Student: What surface does this nanobody cover on its target, ribosomal protein L14 from Mesostigma viride?

Tutor: A patch of strands and neighbouring loops, where hydrophobic side chains lie among charged ones. Every structure and binding effect we discuss is computed, and none is measured.

Student: Here is the target: MIPVGAVIKVIDNTGVRWVRCLKVLDRASRDGGSVGDRIVVSVLSSKPKEKLHIQKGEVKLALIVETKKELGRINGTRISFSQNGAVLLNAQGQILGTRILYPVTHELREKKLVKILSLAPSVV

And the starting binder: QVQLVESGGGLVQPRGSLRLSCAASGFPHQEPYLSWYRQAPGKEREMVSTILWDGSYANYSDSVKGRFTISRDNAKNTVYLHMNSLKPEDTAVYYCNAESDYSDPWGQGTQVTVSS

Co-folded model of the target and the binder:
């Protein structure tokens, strides 16, 4: 669960590095957001990118893709991420970037996040 | 579909004040937030201020913090930008927008000119 106020890593190629969760959409829950939830975020840190020009302080929509929560697999191994991860969306809810910069998990298929899988460098 | 119309711009003396309005029609509360941007001659568009329609959050760029205030009137579907202590560098066309990517539906904007 990602609570309001949490700092989240942006894992797409938009040039944004870190965002803060301002509001969780699609769920009337005060417990926070989970994978597949849309959130409203503010940009805390970004790299200069001439094409997108996403500035510190801008408010964007984002989609939660990865959380620190451990995932158990049938072979008895567990996988977890060191950080929560999100990708930015446009106002129509589509992914704003063109690539995901880090590996993602196969479990995204169960969340119907197949587009994320197609944009990632590897699926683990 | 939401349509946004900016108004309230004009010519003002330094240290003066103006109130800009962004009137929304259609389905304004489908958008979770609304932002003011500005573009000065020869410069790229920059964020000025953002407000969430539910009233839980507002922010400002460093260049306007302490001088500008964003507010909303949900009954009128209108967002205001109250600009105080205006400086010549605030001269720009001001736009309101509910989308925060480069895809356009930017409107015509409203011109604010702060004479020296």
């Amino acid at each position: 669960m990602i609570p309001v106020g949490a700092v989240i890593k942006v894992i797409d190629n938009t040039g944004v590095r870190w965002v803060r969760c301002l509001k969780v959409l699609d769920r009337a829950s005060r417990d926070g957001g989970s994978v597949g939830d849309r959130i409203v975020v503010s940009v805390l840190s970004s790299k200069p990118k001439e094409k997108l020009h996403i500035q510190k302080g801008e408010v964007k929509l984002a989609l939660i893709v990865e959380t620190k929560k451990e995932l158990g697999r049938i072979n008895g191994t567990r996988i977890s991420f060191s950080q929560n991860g999100a990708v930015l969306l446009n106002a129509q809810g589509q992914i704003l970037g063109t690539r995901i910069l880090y590996p993602v998990t196969h479990e995204l298929r169960e969340k119907k996040l197949v587009k994320i899988l197609s944009l990632a460098p590897s699926v683990v | 579909q939401v349509q946004l119309v900016e108004s309230g711009g004009g010519l003002v003396q330094p240290r003066g004040s103006l109130r800009l309005s962004c009137a929304a029609s259609g389905f304004p509360h489908q958008e979770p937030y609304l932002s003011w941007y500005r573009q000065a001659p020869g410069k790229e568009r920059e964020m000025v201020s953002t407000i969430l329609w539910d009233g839980s959050y507002a922010n400002y760029s460093d260049s306007v913090k302490g001088r500008f205030t964003i507010s909303r009137d949900n009954a009128k579907n209108t967002v205001y930008l109250h600009m105080n202590s205006l400086k010549p560098e605030d001269t720009a066309v001001y736009y309101c927008n509910a989308e925060s990517d480069y895809s356009d539906p930017w409107g015509q904007g409203t011109q604010v000119t702060v004479s020296s």

Numbering runs sequentially along each chain, not by an antibody scheme, and all changes are to the binder. What does Y33→M/D54→Q/Y102→I do?

Tutor: It ranks far worse than the start, with no reliable pose. Originally, Y33 in CDR1 rests on target V40, V59, K60 and L61, D54 in CDR2 pairs with target K23, and Y102 in CDR3 touches target H53. Any of these replacements could be responsible.

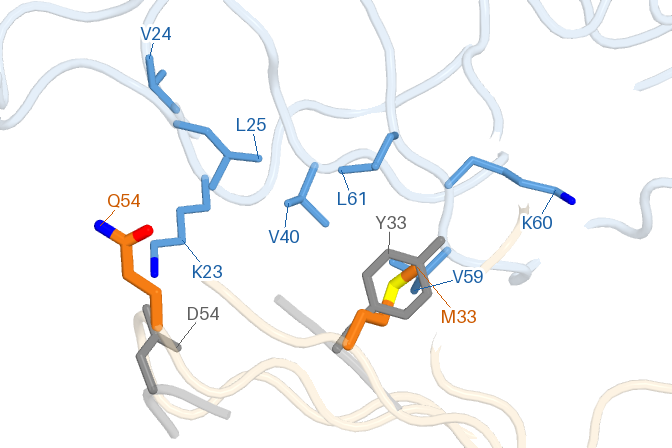
Y33→M/D54→Q on the earlier pose near target K23, V40 and V59, with old side chains gray, new ones orange and target residues blue. Throughout, dashed lines are the polar contacts of just the one model drawn; the text follows the consensus of the predictions, so the two can differ.

Student: What about L52→P/S100→N/Y102→K?

Tutor: Predicted binding is much weaker, and the placement is again uncertain. In the start, L52 leans on target K23 and S100 on target K60. Proline might distort CDR2, but nothing isolates it.

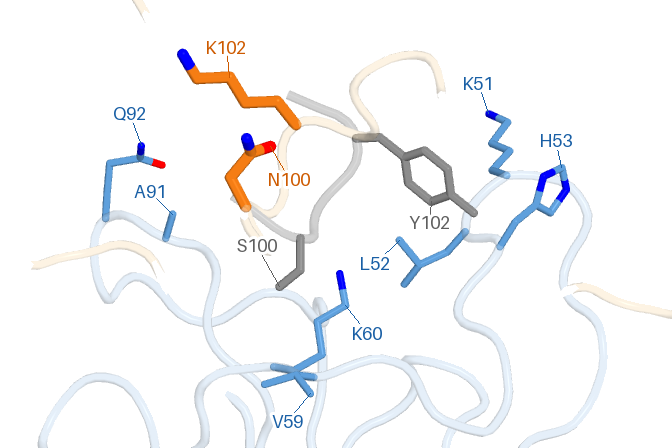
S100→N/Y102→K near target H53 and K60.

Student: And W53→D/E99→M?

Tutor: That comes out far ahead and becomes the running best. W53 has no lasting contact, whereas D53 forms a salt bridge with target K23, plausibly a good use of an idle CDR2 position. In CDR3, M99 gives up glutamate's hydrogen bond to target Q92 and only brushes target L61 and A91. The two changes share the credit.

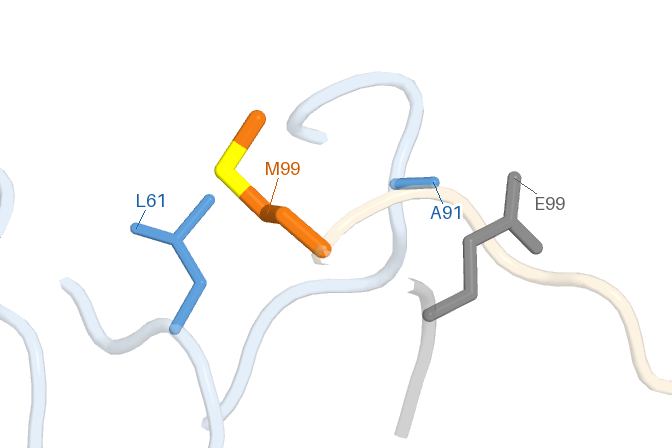
E99→M near target L61 and A91, with the old binder laid onto the new pose.

Student: From there, Q30→T/P32→Y/M99→E?

Tutor: It is far inferior by the score and has no trustworthy pose. Beforehand, Q30 makes no steady contact and P32 touches target V40. Restoring a charge beside hydrophobic target L61 may hurt, though that is only an inference.

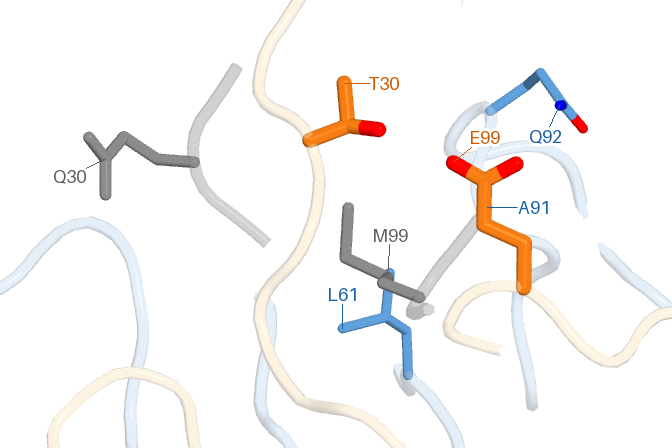
M99→E/Q30→T, with target L61, A91 and Q92.

Student: How does P32→Y/A58→T/Y102→G fare?

Tutor: It is predicted to strengthen binding, so all three changes carry forward. Y32 trades proline's contact with target V40 for target L25 and L61, and hydrogen-bonds to target R38. Y102 no longer has a steady partner, while G102 uses its backbone to hydrogen-bond with target A91 and Q92, perhaps because glycine can approach closely. Position 58 stays out of contact. Evidently tyrosine at 32 alone does not explain the previous result.

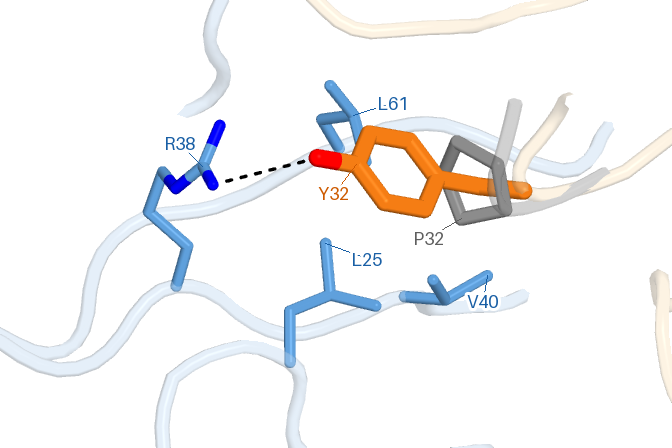
P32→Y among target L25, R38, V40 and L61.

Student: What happens with Y32→K/S103→P?

Tutor: This ranks worse. K32 keeps target L25 but loses target L61 and R38, and its positive charge may be unwelcome near that arginine. P103 also loses serine's light touch on target A91 and Q92.

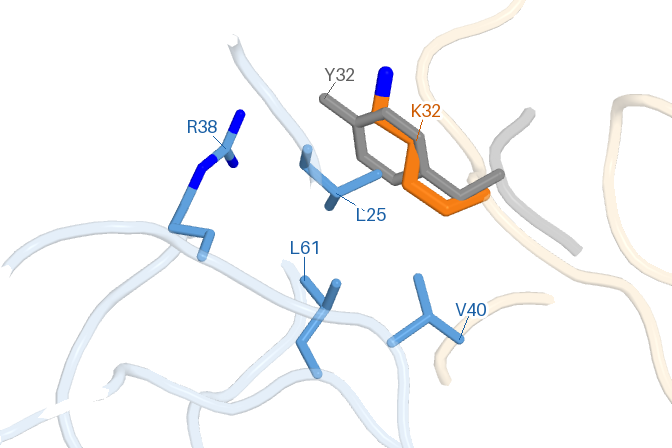
Y32→K beside target L25, R38 and L61.

Student: And Q30→I/E31→P/D104→N?

Tutor: It is superior by the score and takes over as the running best. The contacts do not explain why: positions 30 and 31 have no steady partner before or after, and N104 touches target A91 less than aspartate does.

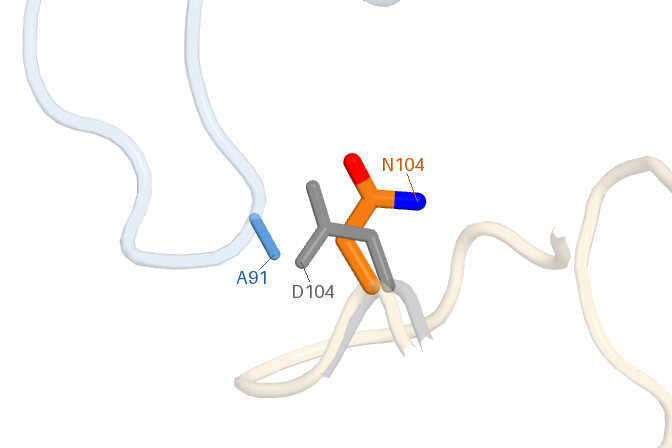
D104→N beside target A91.

Student: What does I30→T/L34→T do?

Tutor: The prediction is essentially unchanged, so the running best stays. Neither CDR1 position engages the target in either form, which may explain the tolerance.

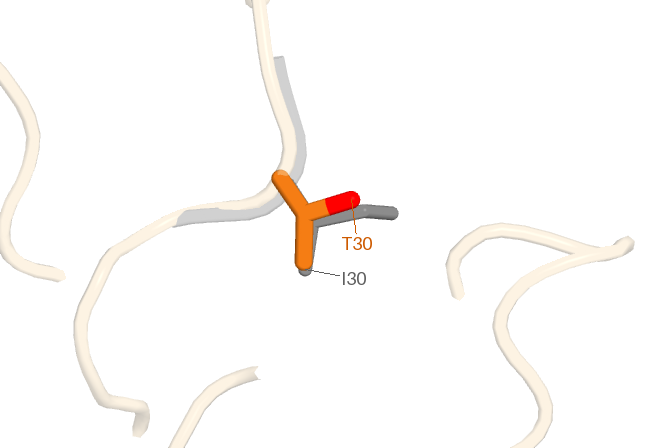
I30→T, with no target residue close enough to draw.

Student: How about Y33→F/L52→R/G102→K?

Tutor: It comes out far behind in the prediction, and the pose shifts. R52 replaces leucine's packing on target L22 with a hydrogen bond to its backbone, but brings positive charge near target K23. Both salt bridges to that lysine, from D53 and D54, disappear, suggesting repulsion. F33 slips away from target V59 and K60, and K102 loses glycine's backbone bonds.

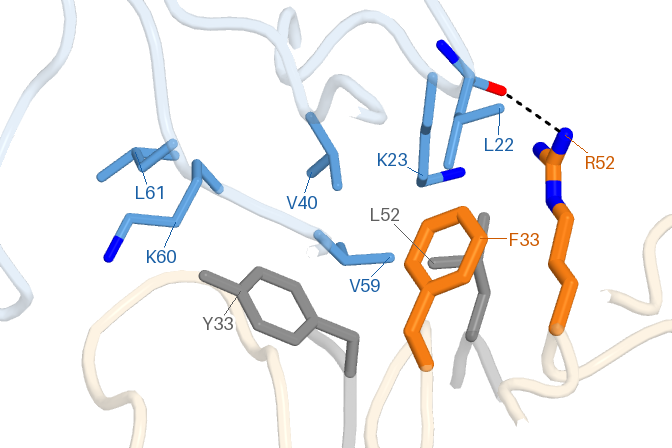
Y33→F/L52→R near target L22, K23, V40 and V59.

Student: And Y32→F/Y33→A/D101→V?

Tutor: Predicted binding is weaker. F32 rests on target L25, V40 and L61 but cannot hydrogen-bond to target R38, and V101 gives up aspartate's salt bridge to that same arginine. A33 merely grazes target V59, probably leaving the hydrophobic patch underfilled.

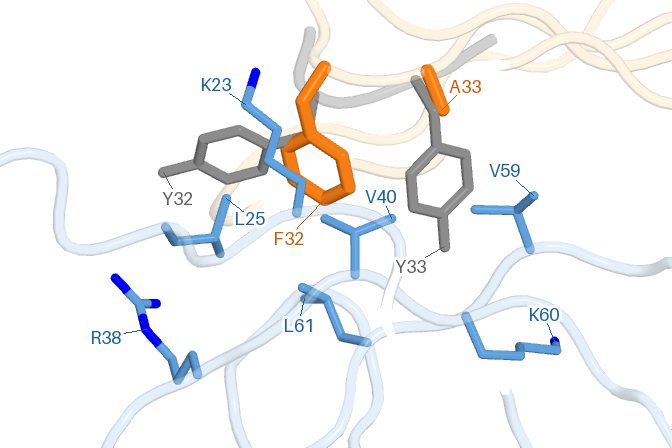
Y32→F/Y33→A near target L25, R38, V40 and V59.

Student: What about L52→Y/D54→S?

Tutor: That pair ranks much worse. Y52 lies against target L22 just as leucine does, while S54 loses the salt bridge to target K23. The missing charge is the likelier cause, although the larger ring could also contribute.

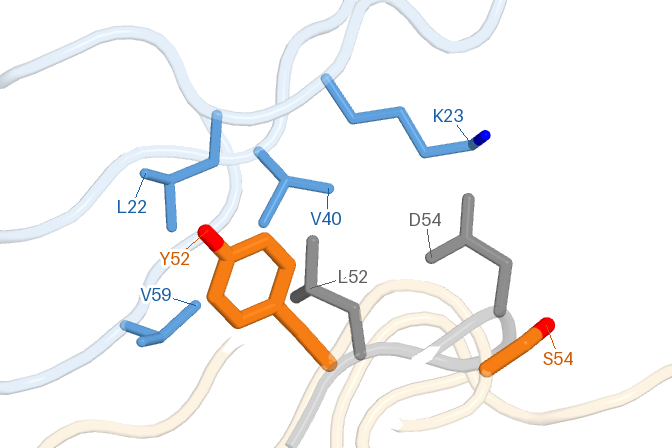
L52→Y/D54→S near target L22 and K23.

Student: And D101→K/G102→M/N104→L?

Tutor: These are predicted to weaken binding greatly. None of the new CDR3 residues holds a steady contact. Position 101 loses its salt bridge and now carries the same charge as target R38, while 102 loses its bonds to target A91 and Q92. Y32 also lets go of target R38.

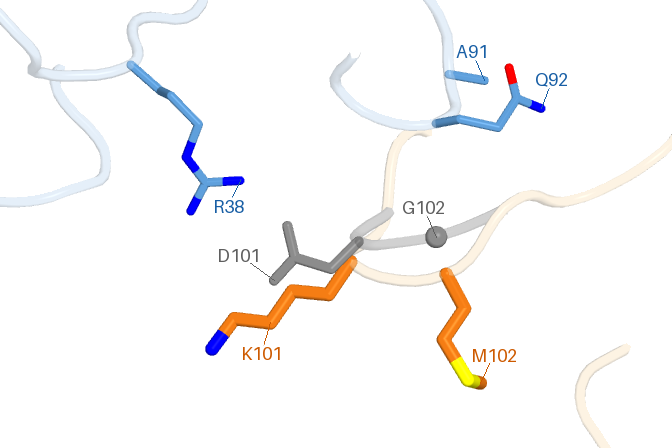
D101→K/G102→M near target R38, A91 and Q92.

Student: How does Y32→L/L34→T/S103→A compare?

Tutor: It ranks about level, and the running best stays. L32 retains target L25 without the hydrogen bond to target R38, so that bond seems dispensable, though a new one from Y33 to the backbone of target L61 may compensate. T34 makes no steady contact, and A103 skims the target as serine does.

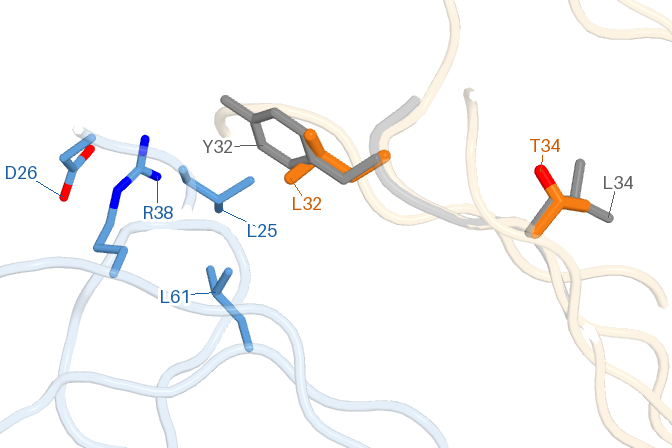
Y32→L/L34→T, with target L25, R38 and L61.

Student: What about Y33→I/M99→F/S100→W?

Tutor: It is far inferior by the score. I33 keeps target V40 and V59 but loses target K60 and the backbone hydrogen bond. F99 exchanges target A91 for K60, and W100 finds no partner. The added bulk may displace CDR3, since G102 loses its bond to target A91. The D54 salt bridge goes too.

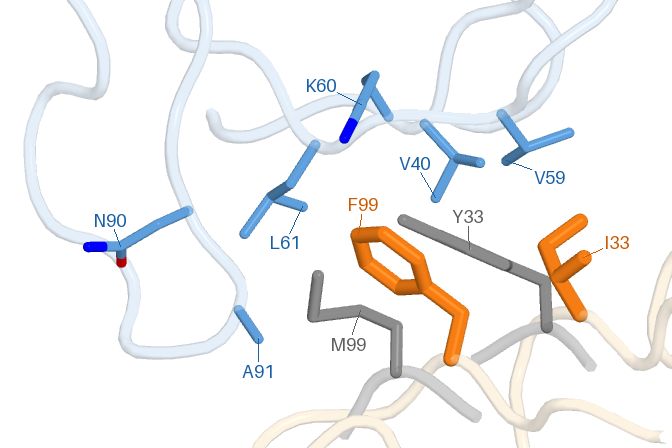
Y33→I/M99→F near target V40, V59, K60 and L61.

Student: And Y32→G/Y33→S/T50→K?

Tutor: It falls far behind in the prediction, without a dependable pose. Two rings that cover target L25, V40 and V59 are removed, and a charge replaces T50, which sits against target V59. Each could plausibly spoil the hydrophobic packing.

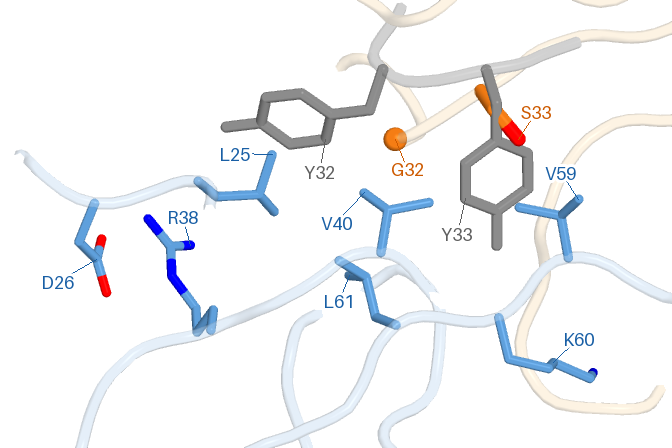
Y33→S/Y32→G near target L25, V40 and V59.

Student: What does Y33→F/S103→N do?

Tutor: Predicted binding is about the same, so neither change is kept. F33 loses the hydrogen bond to the backbone of target V59, but still covers target V40, V59 and K60 and adds L61. N103 stays peripheral. The ring seems to matter more than its hydroxyl, so the earlier large drop with F33 probably involves its companion changes.

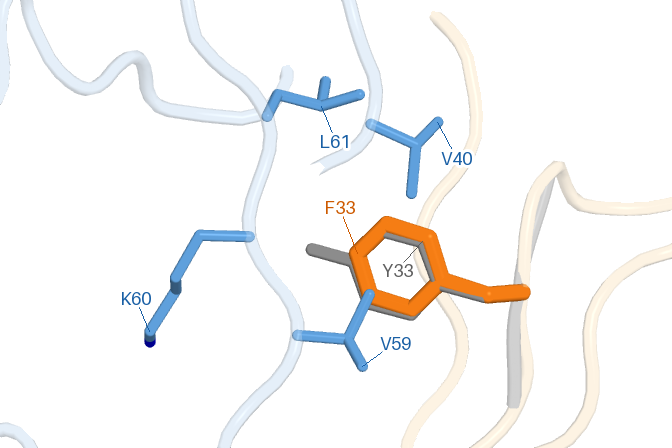
Y33→F against target V40, V59, K60 and L61.

Student: Which candidate is best overall?

Tutor: The one combining W53→D/E99→M, P32→Y/A58→T/Y102→G and Q30→I/E31→P/D104→N. It ranks far better than the start and has a confidently predicted interface.

Its sequence is: QVQLVESGGGLVQPRGSLRLSCAASGFPHIPYYLSWYRQAPGKEREMVSTILDDGSYTNYSDSVKGRFTISRDNAKNTVYLHMNSLKPEDTAVYYCNAMSDGSNPWGQGTQVTVSS

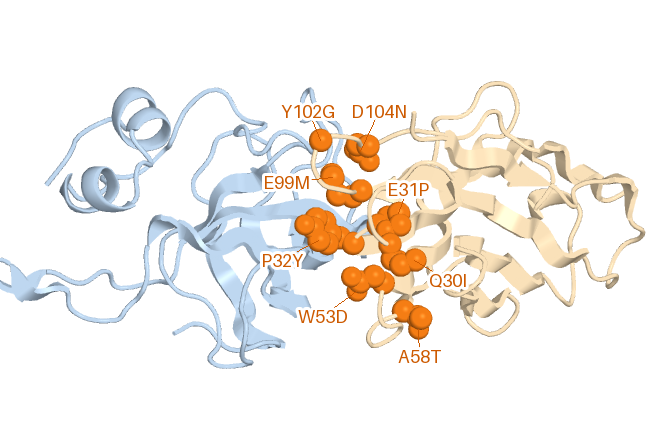
The whole final complex, with the target pale blue, the binder pale orange and side chains that differ from the start as orange spheres.

Student: So what does this target want from a binder?

Tutor: The predictions favor an aromatic ring at 33 over target V40 and V59, and tyrosine or leucine at 32 against target L25. They favor acids at 53 and 54 for target K23, and at 101 for target R38. Leucine at 52 meets target L22, methionine at 99 meets target L61 and A91, and glycine at 102 offers its backbone to target A91 and Q92. Framework residues Y37, E44, R45 and M47 add contacts from target H53 to E58, but are never varied.

Because changes come in groups, these preferences are inferences. The patterns to avoid are positive charge near target K23 or R38, small residues at 33, and extra bulk from 99 to 102.